# Side-chain requirements of a nanobody interface with EthD

An aspartate on a helix of EthD, the ethyl tert-butyl ether degradation protein of Actinomycetes, distinguished the site examined here: its acidic side chain lay against the second binding loop (CDR2) of a designed nanobody. All structures and binding effects described below were inferred by computation, and none was observed experimentally.

Target sequence: MYRLTVLYPPPADPDHFREYYVNTHLPLAAKLPGLRAMRYSLDVRAAGGGDSPYFAIFEGDFDSQDAMIAALSSDEGKAVNADVANYATGGAQVIHYAPVAGT

Starting nanobody sequence: QVQLVESGGGMVQPGGSLRLSCAASGFTYDIYVDSWVRRAPGKGPEWVSTIIGDEGTTYYADSVKGRFTISRDNAKNTLYLQMNSLKPEDTALYYCARHVLLNFGPEPPEYWGQGTQVTVSS

This is the structural model for those sequences.
Amino acid sequence: MYRLTVLYPPPADPDHFREYYVNTHLPLAAKLPGLRAMRYSLDVRAAGGGDSPYFAIFEGDFDSQDAMIAALSSDEGKAVNADVANYATGGAQVIHYAPVAGT
Amino acid sequence: QVQLVESGGGMVQPGGSLRLSCAASGFTYDIYVDSWVRRAPGKGPEWVSTIIGDEGTTYYADSVKGRFTISRDNAKNTLYLQMNSLKPEDTALYYCARHVLLNFGPEPPEYWGQGTQVTVSS
């Protein structure tokens, strides 16, 4: 199992982000070939009580890194990539990893 | 500065073999795919082969399946194309290309080498 995580710093227009992301972007992301599961939050908080450096988080699960890359290379993946600029004015930071089970 | 440099081209008779190399340098960690693309005289670019991910999943154009093998040495940042059973139709300038997948824009960037010439003639 391989995980793609996207962290979104605060956008200029949070109300637009919330509306556009849920109604337009996530339906595009759900079409990614080989996406086994996805999760998100629009309520990301810092533990220290200050402002969070991130406004939102997305997680998508794939069978492998190769499956993730194949999905991102597809027409659906190209559409997802191109759509991010429509809502993520604070940018988007991508990390990816193979989760390891806890003991 | 990012750079892709091909080598290993040359002249070979039909039925012969060549191994192309592509050295990648200056790239930061990105999500990308690596490909070989060729351009025959008077023709546009033709995709040859692609390799993705740490497991090295491979894809081939029908015209080269069974004759060409793409591989990558991640420790050396080097992409290879083993070309066997070469035909005159394989004569072309061969480029390696790296395509970045997540730029959050309408067209993800592609990086190309200068190409290495392969000539198959009797």
């Amino acid at each position: 199992m391989y995980r793609l995580t996207v962290l979104y710093p605060p956008p200029a227009d949070p109300d637009h982000f919330r509306e556009y992301y849920v109604n337009t972007h996530l339906p595009l992301a759900a079409k990614l070939p080989g996406l086994r599961a996805m999760r998100y939050s629009l309520d990301v908080r810092a533990a220290g009580g200050g402002d969070s450096p991130y406004f939102a988080i997305f997680e998508g699960d794939f069978d492998s890194q190769d499956a993730m890359i194949a999905a991102l290379s597809s027409d659906e993946g190209k559409a997802v990539n191109a759509d991010v600029a429509n809502y993520a004015t604070g940018g988007a930071q991508v990390i990816h990893y193979a989760p390891v089970a806890g003991t | 500065q990012v750079q892709l440099v091909e080598s290993g081209g040359g002249m070979v008779q039909p039925g012969g073999s060549l191994r192309l190399s592509c050295a990648a340098s200056g790239f930061t960690y990105d999500i990308y795919v690596d490909s070989w693309v060729r351009r025959a005289p008077g023709k546009g670019p033709e995709w040859v082969s692609t390799i993705i991910g740490d497991e090295g999943t491979t894809y081939y154009a029908d015209s080269v399946k069974g004759r060409f093998t793409i591989s990558r040495d991640n420790a050396k940042n080097t992409l290879y194309l083993q070309m066997n059973s070469l035909k005159p139709e394989d004569t072309a300038l061969y480029y390696c290309a790296r395509h970045v997948l997540l730029n959050f824009g309408p067209e993800p960037p592609e990086y190309w080498g200068q190409g290495t010439q392969v000539t198959v003639s009797s």

Residues were numbered sequentially along each chain, without an antibody numbering scheme. In the starting model, CDR2 hydrogen-bonded to that aspartate, target Asp66, while CDR1 touched target His96. CDR3 hydrogen-bonded to target Asn81 and covered the hydrophobic surface nearby. Each step was compared with the parent sequence, meaning the best design up to that point.

## 1. Asparagine 103 to aspartate

Mutating asparagine 103 to aspartate in CDR3 was expected to reduce affinity greatly, and the parent sequence was kept. The asparagine had made backbone and side-chain hydrogen bonds with target Asn81, whereas the variant could not be placed reliably. Aspartate has a similar shape but adds a negative charge; the contacts did not reveal why it fared so poorly in this background.

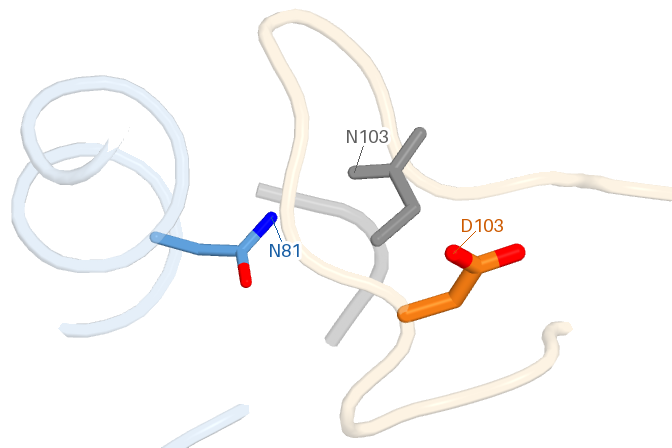
Asparagine 103 to aspartate beside target Asn81, with the old side chain in gray, the new one in orange and target residues in blue. Here and below, any dashes link polar atoms that lie close in one sampled model; only those that persist from model to model count as bonds in the text.

## 2. Tyrosine 59 to lysine

Predicted affinity fell when CDR2 was mutated from tyrosine 59 to lysine, so the change was dropped. The tyrosine had only grazed target Ala70, and the lysine found no lasting partner. Binder Ile52 also lost contact with target Ala70, and binder Thr57 lost its backbone hydrogen bond to target Asp66, suggesting that the ring had helped position its neighbours.

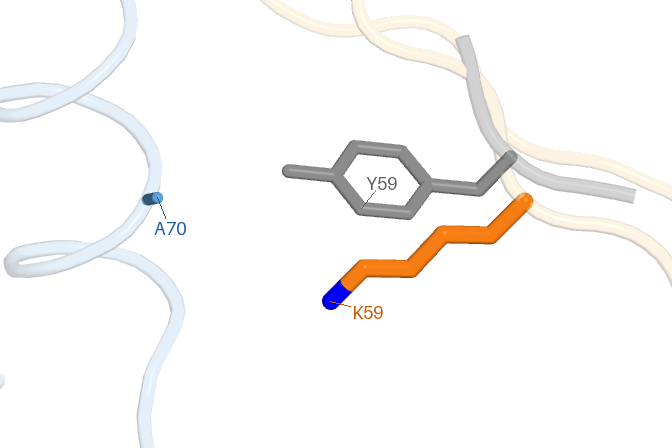
Tyrosine 59 to lysine, shown with target Ala70.

## 3. Glutamate 55 to leucine

The CDR2 mutation of glutamate 55 to leucine was expected to enhance affinity, and the variant became the parent sequence. Glutamate had held a negative charge close to target Asp66. Leucine preserved the backbone hydrogen bond and the packing against that residue, so relief of charge repulsion was the likely benefit. Binder Asp30 also came into contact with target His96.

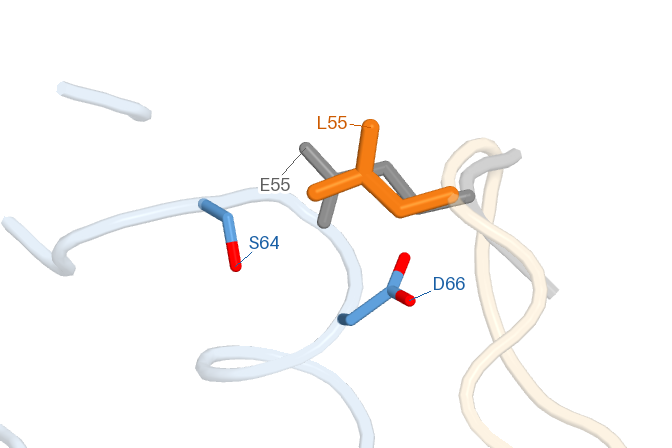
Glutamate 55 to leucine near target Ser64 and Asp66.

## 4. Leucine 55 to phenylalanine

Changing leucine 55 to phenylalanine brought a large expected reduction in affinity, and leucine stayed. It had rested against target Asp66 while hydrogen-bonding to it through the backbone, but no dependable arrangement emerged with phenylalanine. The cause was unclear, although an uncharged side chain was evidently not sufficient here.

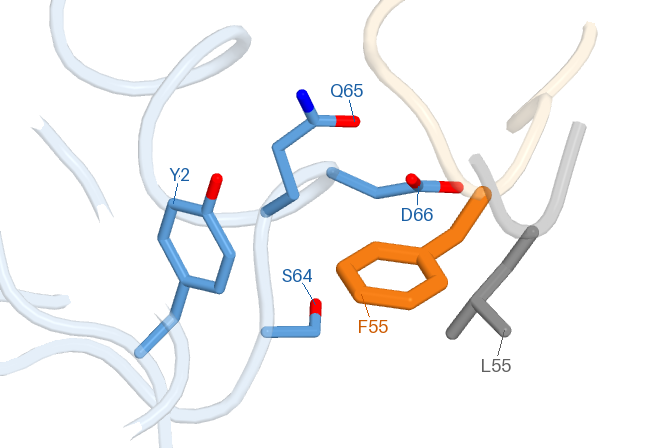
Leucine 55 to phenylalanine, overlaid on the parent pose, with target Tyr2, Ser64, Gln65 and Asp66.

## 5. Asparagine 103 to valine

This step mutated asparagine 103 to valine, which was expected to reduce affinity and was not retained. Valine kept the backbone hydrogen bond to target Asn81 but had no polar group to supply the side-chain bond, a plausible source of the loss. Binder Ile31 gained contact with target Ile69, while binder Asp30, Leu101 and Leu102 parted from target His96, Ser73 and Asn81, respectively.

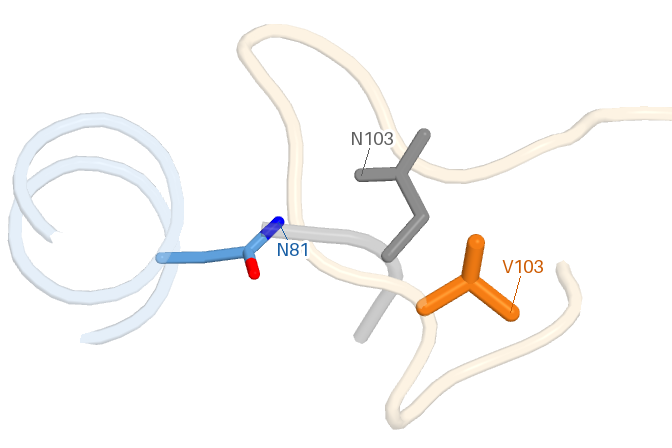
Asparagine 103 to valine next to target Asn81.

## 6. Isoleucine 52 to leucine, histidine 99 to lysine and leucine 102 to tyrosine

Together, isoleucine 52 to leucine, histidine 99 to lysine and leucine 102 to tyrosine were expected to reduce affinity sharply, and all were discarded. In CDR2, Ile52 had lain against target Asp66, Ile69 and Ala70. In CDR3, Leu102 had touched target Leu72, Asn81 and Val94, while His99 lacked a stable partner. The variant's position on EthD was uncertain, and the loss could not be assigned to any one mutation.

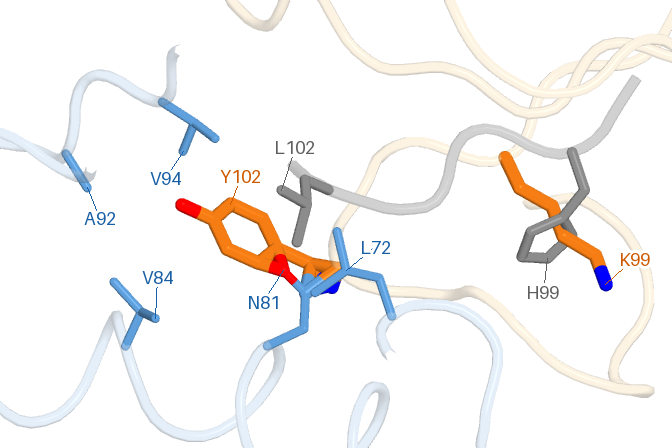
Leucine 102 to tyrosine and histidine 99 to lysine, with target Leu72, Asn81, Val84, Ala92 and Val94.

## 7. Leucine 101 to phenylalanine

Mutation of leucine 101 to phenylalanine in CDR3 lowered predicted affinity severely, leaving the parent sequence unchanged. Leucine had fitted against Ile69, Leu72 and Ser73 on the target helix, and the variant yielded no convincing complex. A broad, rigid ring may have matched this surface less well than a branched aliphatic chain.

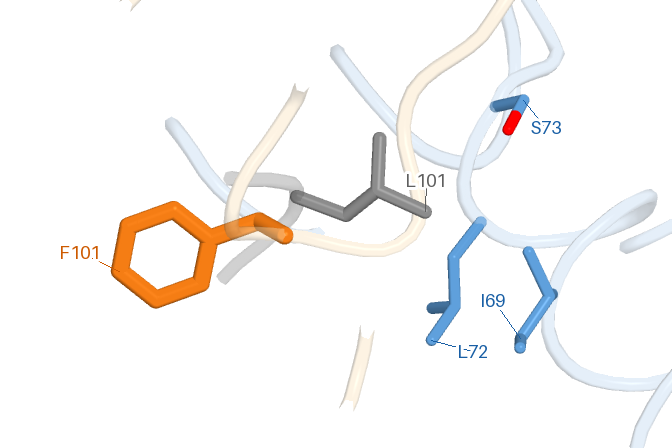
Leucine 101 to phenylalanine, superimposed on the parent pose, with target Ile69, Leu72 and Ser73.

## 8. Phenylalanine 104 to alanine

Truncating phenylalanine 104 to alanine was expected to reduce affinity greatly and was rejected. This CDR3 ring had covered target Val84, Ala92 and Val94, with a backbone hydrogen bond to target Asn81 alongside. Without it the binder had no well-defined placement, probably because a methyl group could bury little of that hydrophobic patch.

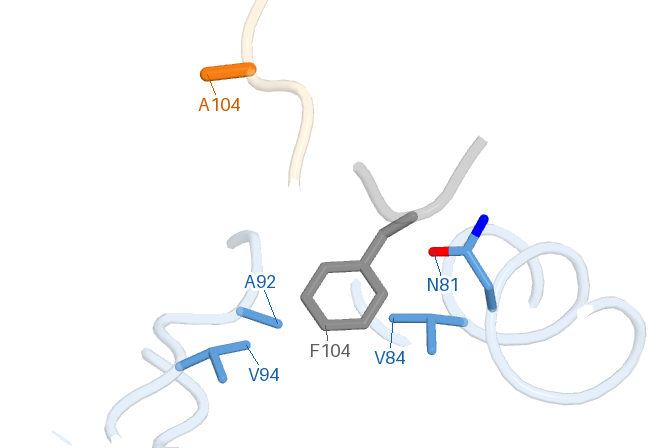
Phenylalanine 104 to alanine, laid onto the parent pose, with target Asn81, Val84, Ala92 and Val94.

## 9. Leucine 101 to valine

Lower affinity was expected from mutating leucine 101 to valine, so leucine was kept. Valine still reached target Leu72 but no longer met Ile69 or Ser73, and binder Asp30 lost contact with target His96. Being a carbon shorter, valine appeared to offer suitable chemistry with too little reach.

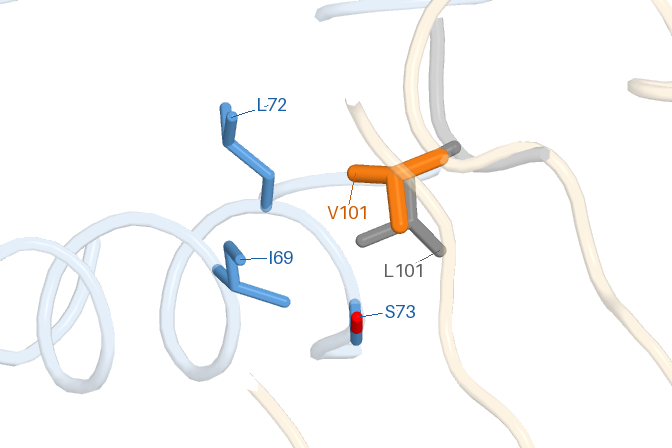
Leucine 101 to valine opposite target Ile69, Leu72 and Ser73.

## 10. Leucine 101 to serine

The mutation of leucine 101 to serine was expected to reduce affinity steeply and was set aside. Leucine's packing against target Ile69, Leu72 and Ser73 gave way to an unresolved binding mode. Small and polar, serine presumably lacked both the length and the hydrophobicity for this part of the helix.

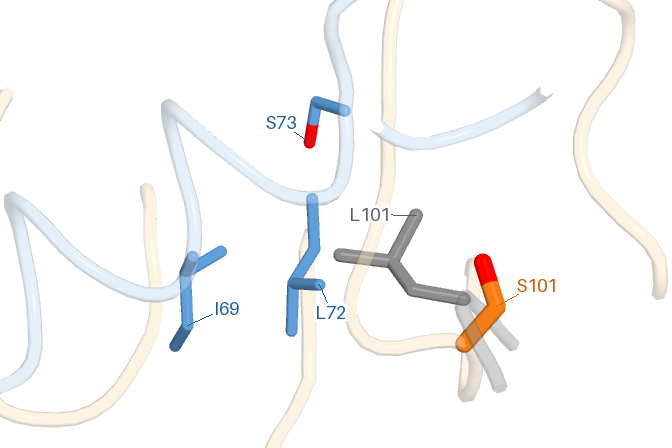
Leucine 101 to serine, overlaid on the parent pose, with target Ile69, Leu72 and Ser73.

## 11. Aspartate 54 to isoleucine

In CDR2, changing aspartate 54 to isoleucine caused a large drop in predicted affinity and was not carried forward. Aspartate had made backbone hydrogen bonds to target Gln65 and Asp66 and leaned against Gln65; the variant gave no trustworthy model. Aspartate often suits tight turns that β-branched residues disfavour, so the loop may have lost the shape those bonds required.

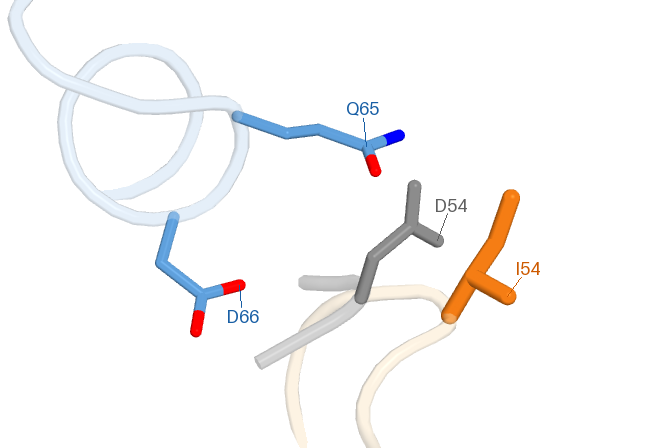
Aspartate 54 to isoleucine beside target Gln65 and Asp66.

## 12. Aspartate 54 to arginine

Mutating aspartate 54 to arginine was expected to reduce affinity greatly, and the parent sequence stood. Although a positive charge might seem suited to nearby target Asp66, no reliable complex replaced the one held by backbone bonds to target Gln65 and Asp66. As with isoleucine, the result hinted that aspartate served to shape the loop.

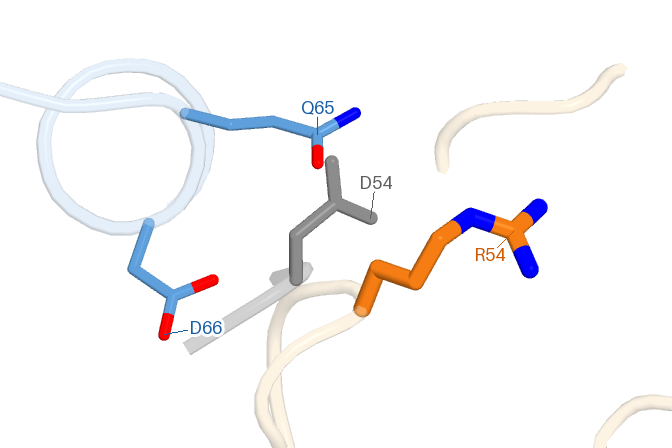
Aspartate 54 to arginine, shown with target Gln65 and Asp66.

## 13. Isoleucine 31 to leucine

Enhanced affinity was expected from the CDR1 mutation of isoleucine 31 to leucine, which entered the parent sequence. Isoleucine had by then been touching target Met68 and His96, whereas leucine touched only His96. Elsewhere, binder Leu102 gained contact with target Leu4, and binder Asp30 ceased to rest on target His96. The altered branching may have let the loops settle differently, but the local contacts did not explain the gain.

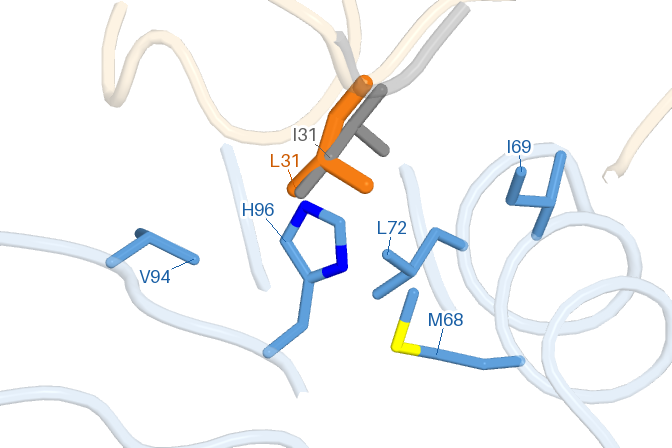
Isoleucine 31 to leucine among target Met68, Ile69, Leu72, Val94 and His96.

## 14. Leucine 55 to tyrosine, histidine 99 to glutamate and asparagine 103 to aspartate

The combination of leucine 55 to tyrosine, histidine 99 to glutamate and asparagine 103 to aspartate was expected to enhance affinity, and all three joined the parent sequence. Binder Glu99 formed a salt bridge with target Lys78, where histidine had made no persistent contact. Binder Tyr55 kept the backbone bond and packing with target Asp66, binder Asp103 kept the hydrogen bonds to target Asn81, and binder Leu31 gained contact with target Ile69.

The salt bridge was an attractive explanation, but no variant isolated it. Aspartate 103 alone had been strongly disfavoured in step 1, as had a different aromatic residue at position 55 in step 4. The effect of a side chain therefore seemed to depend on the surrounding sequence.

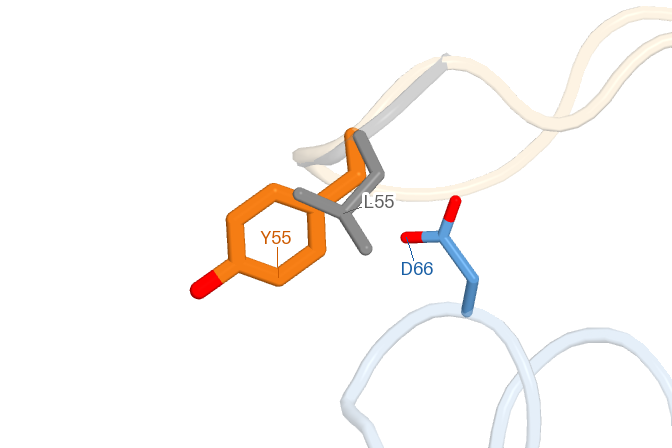
Leucine 55 to tyrosine next to target Asp66.

## 15. Leucine 101 to arginine

A severe reduction in affinity was predicted on mutating leucine 101 to arginine, and the change was discarded. Leucine had still spanned target Ile69, Leu72 and Ser73, but the variant could not be positioned with confidence. A long, charged side chain was probably ill suited to this largely nonpolar patch, particularly with target Lys78 nearby.

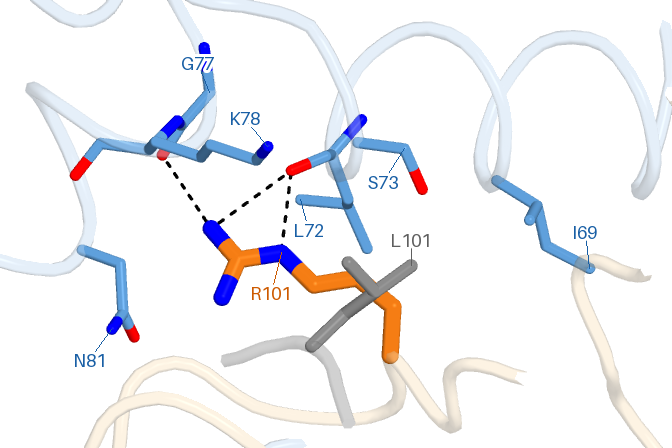
Leucine 101 to arginine with target Ile69, Leu72, Ser73, Gly77, Lys78 and Asn81.

## 16. Phenylalanine 104 to leucine

Changing phenylalanine 104 to leucine was expected to reduce affinity, so the ring was retained. Leucine preserved the backbone bond to target Asn81 and the contacts with Val84 and Ala92, but fell short of Val94. Binder Leu101 also lost touch with target Ile69. The penalty was milder than alanine's had been, consistent with a preference for fuller coverage of the patch.

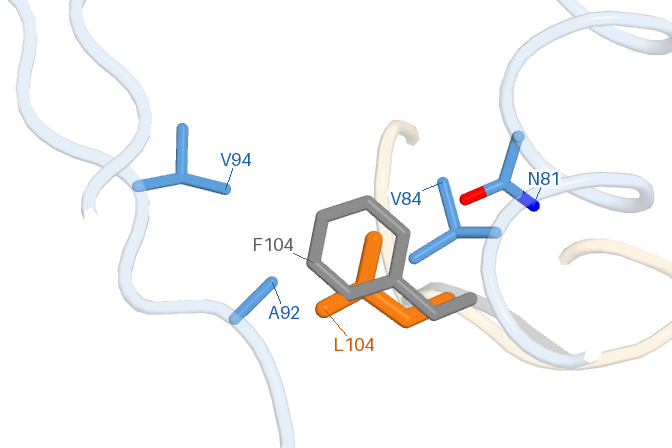
Phenylalanine 104 to leucine near target Asn81, Val84, Ala92 and Val94.

## 17. Aspartate 30 to asparagine

The CDR1 mutation of aspartate 30 to asparagine was expected to reduce affinity greatly and was not adopted. In this parent, aspartate hydrogen-bonded to target His96, whereas asparagine held no consistent contact, perhaps because the neutral amide was a weaker acceptor.

CDR2 shifted as well. Binder Asp54 and Tyr55 lost their backbone bonds to target Asp66 and gained, respectively, a hydrogen bond and packing with target Gln65. Binder Ile52 exchanged its contact with target Ala70 for one with Asp66.

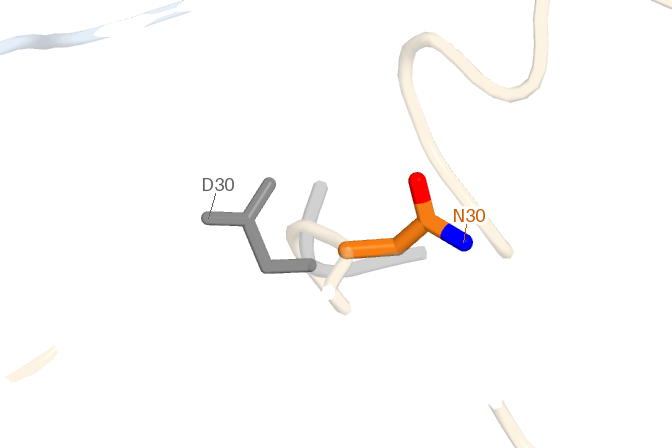
Aspartate 30 to asparagine, with the parent binder laid onto the new pose and no target residue near enough to be drawn.

## The final design and the preferences of the site

The best design was that of step 14, with a predicted affinity far above that of the start. Its net mutations were isoleucine 31 to leucine, glutamate 55 to tyrosine, histidine 99 to glutamate and asparagine 103 to aspartate.

Final nanobody sequence: QVQLVESGGGMVQPGGSLRLSCAASGFTYDLYVDSWVRRAPGKGPEWVSTIIGDYGTTYYADSVKGRFTISRDNAKNTLYLQMNSLKPEDTALYYCAREVLLDFGPEPPEYWGQGTQVTVSS

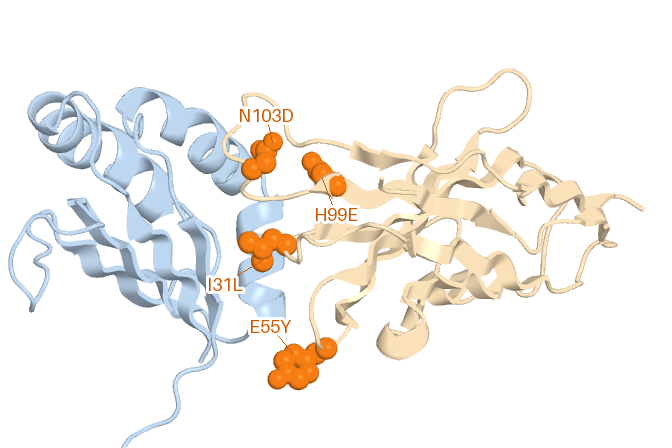
The whole final complex, with the target in pale blue, the binder in pale orange and the side chains that differ from the start as orange spheres.

The predictions favoured a closely fitted hydrophobic CDR3. Binder position 101 called for leucine against target Ile69, Leu72 and Ser73, and position 104 for phenylalanine across target Val84, Ala92 and Val94. Binder Leu102, never mutated alone, reached target Leu4, Leu72 and Val94. Position 103 suited a side chain able to hydrogen-bond with target Asn81: asparagine or, in the final combination only, aspartate. That combination also paired binder Glu99 with target Lys78.

In CDR2, the models favoured backbone hydrogen bonds from residues 54 to 57 around target Asp66, with aspartate at 54, tyrosine at 59, and either leucine or, in combination, tyrosine at 55. In CDR1, they preferred Asp30 and Leu31 facing target His96. On these predictions, the choices to avoid were glutamate or phenylalanine at 55, replacement of the aspartates at 30 and 54, lysine at 59, valine at 103, a smaller side chain at 104, and a shorter, aromatic or charged one at 101.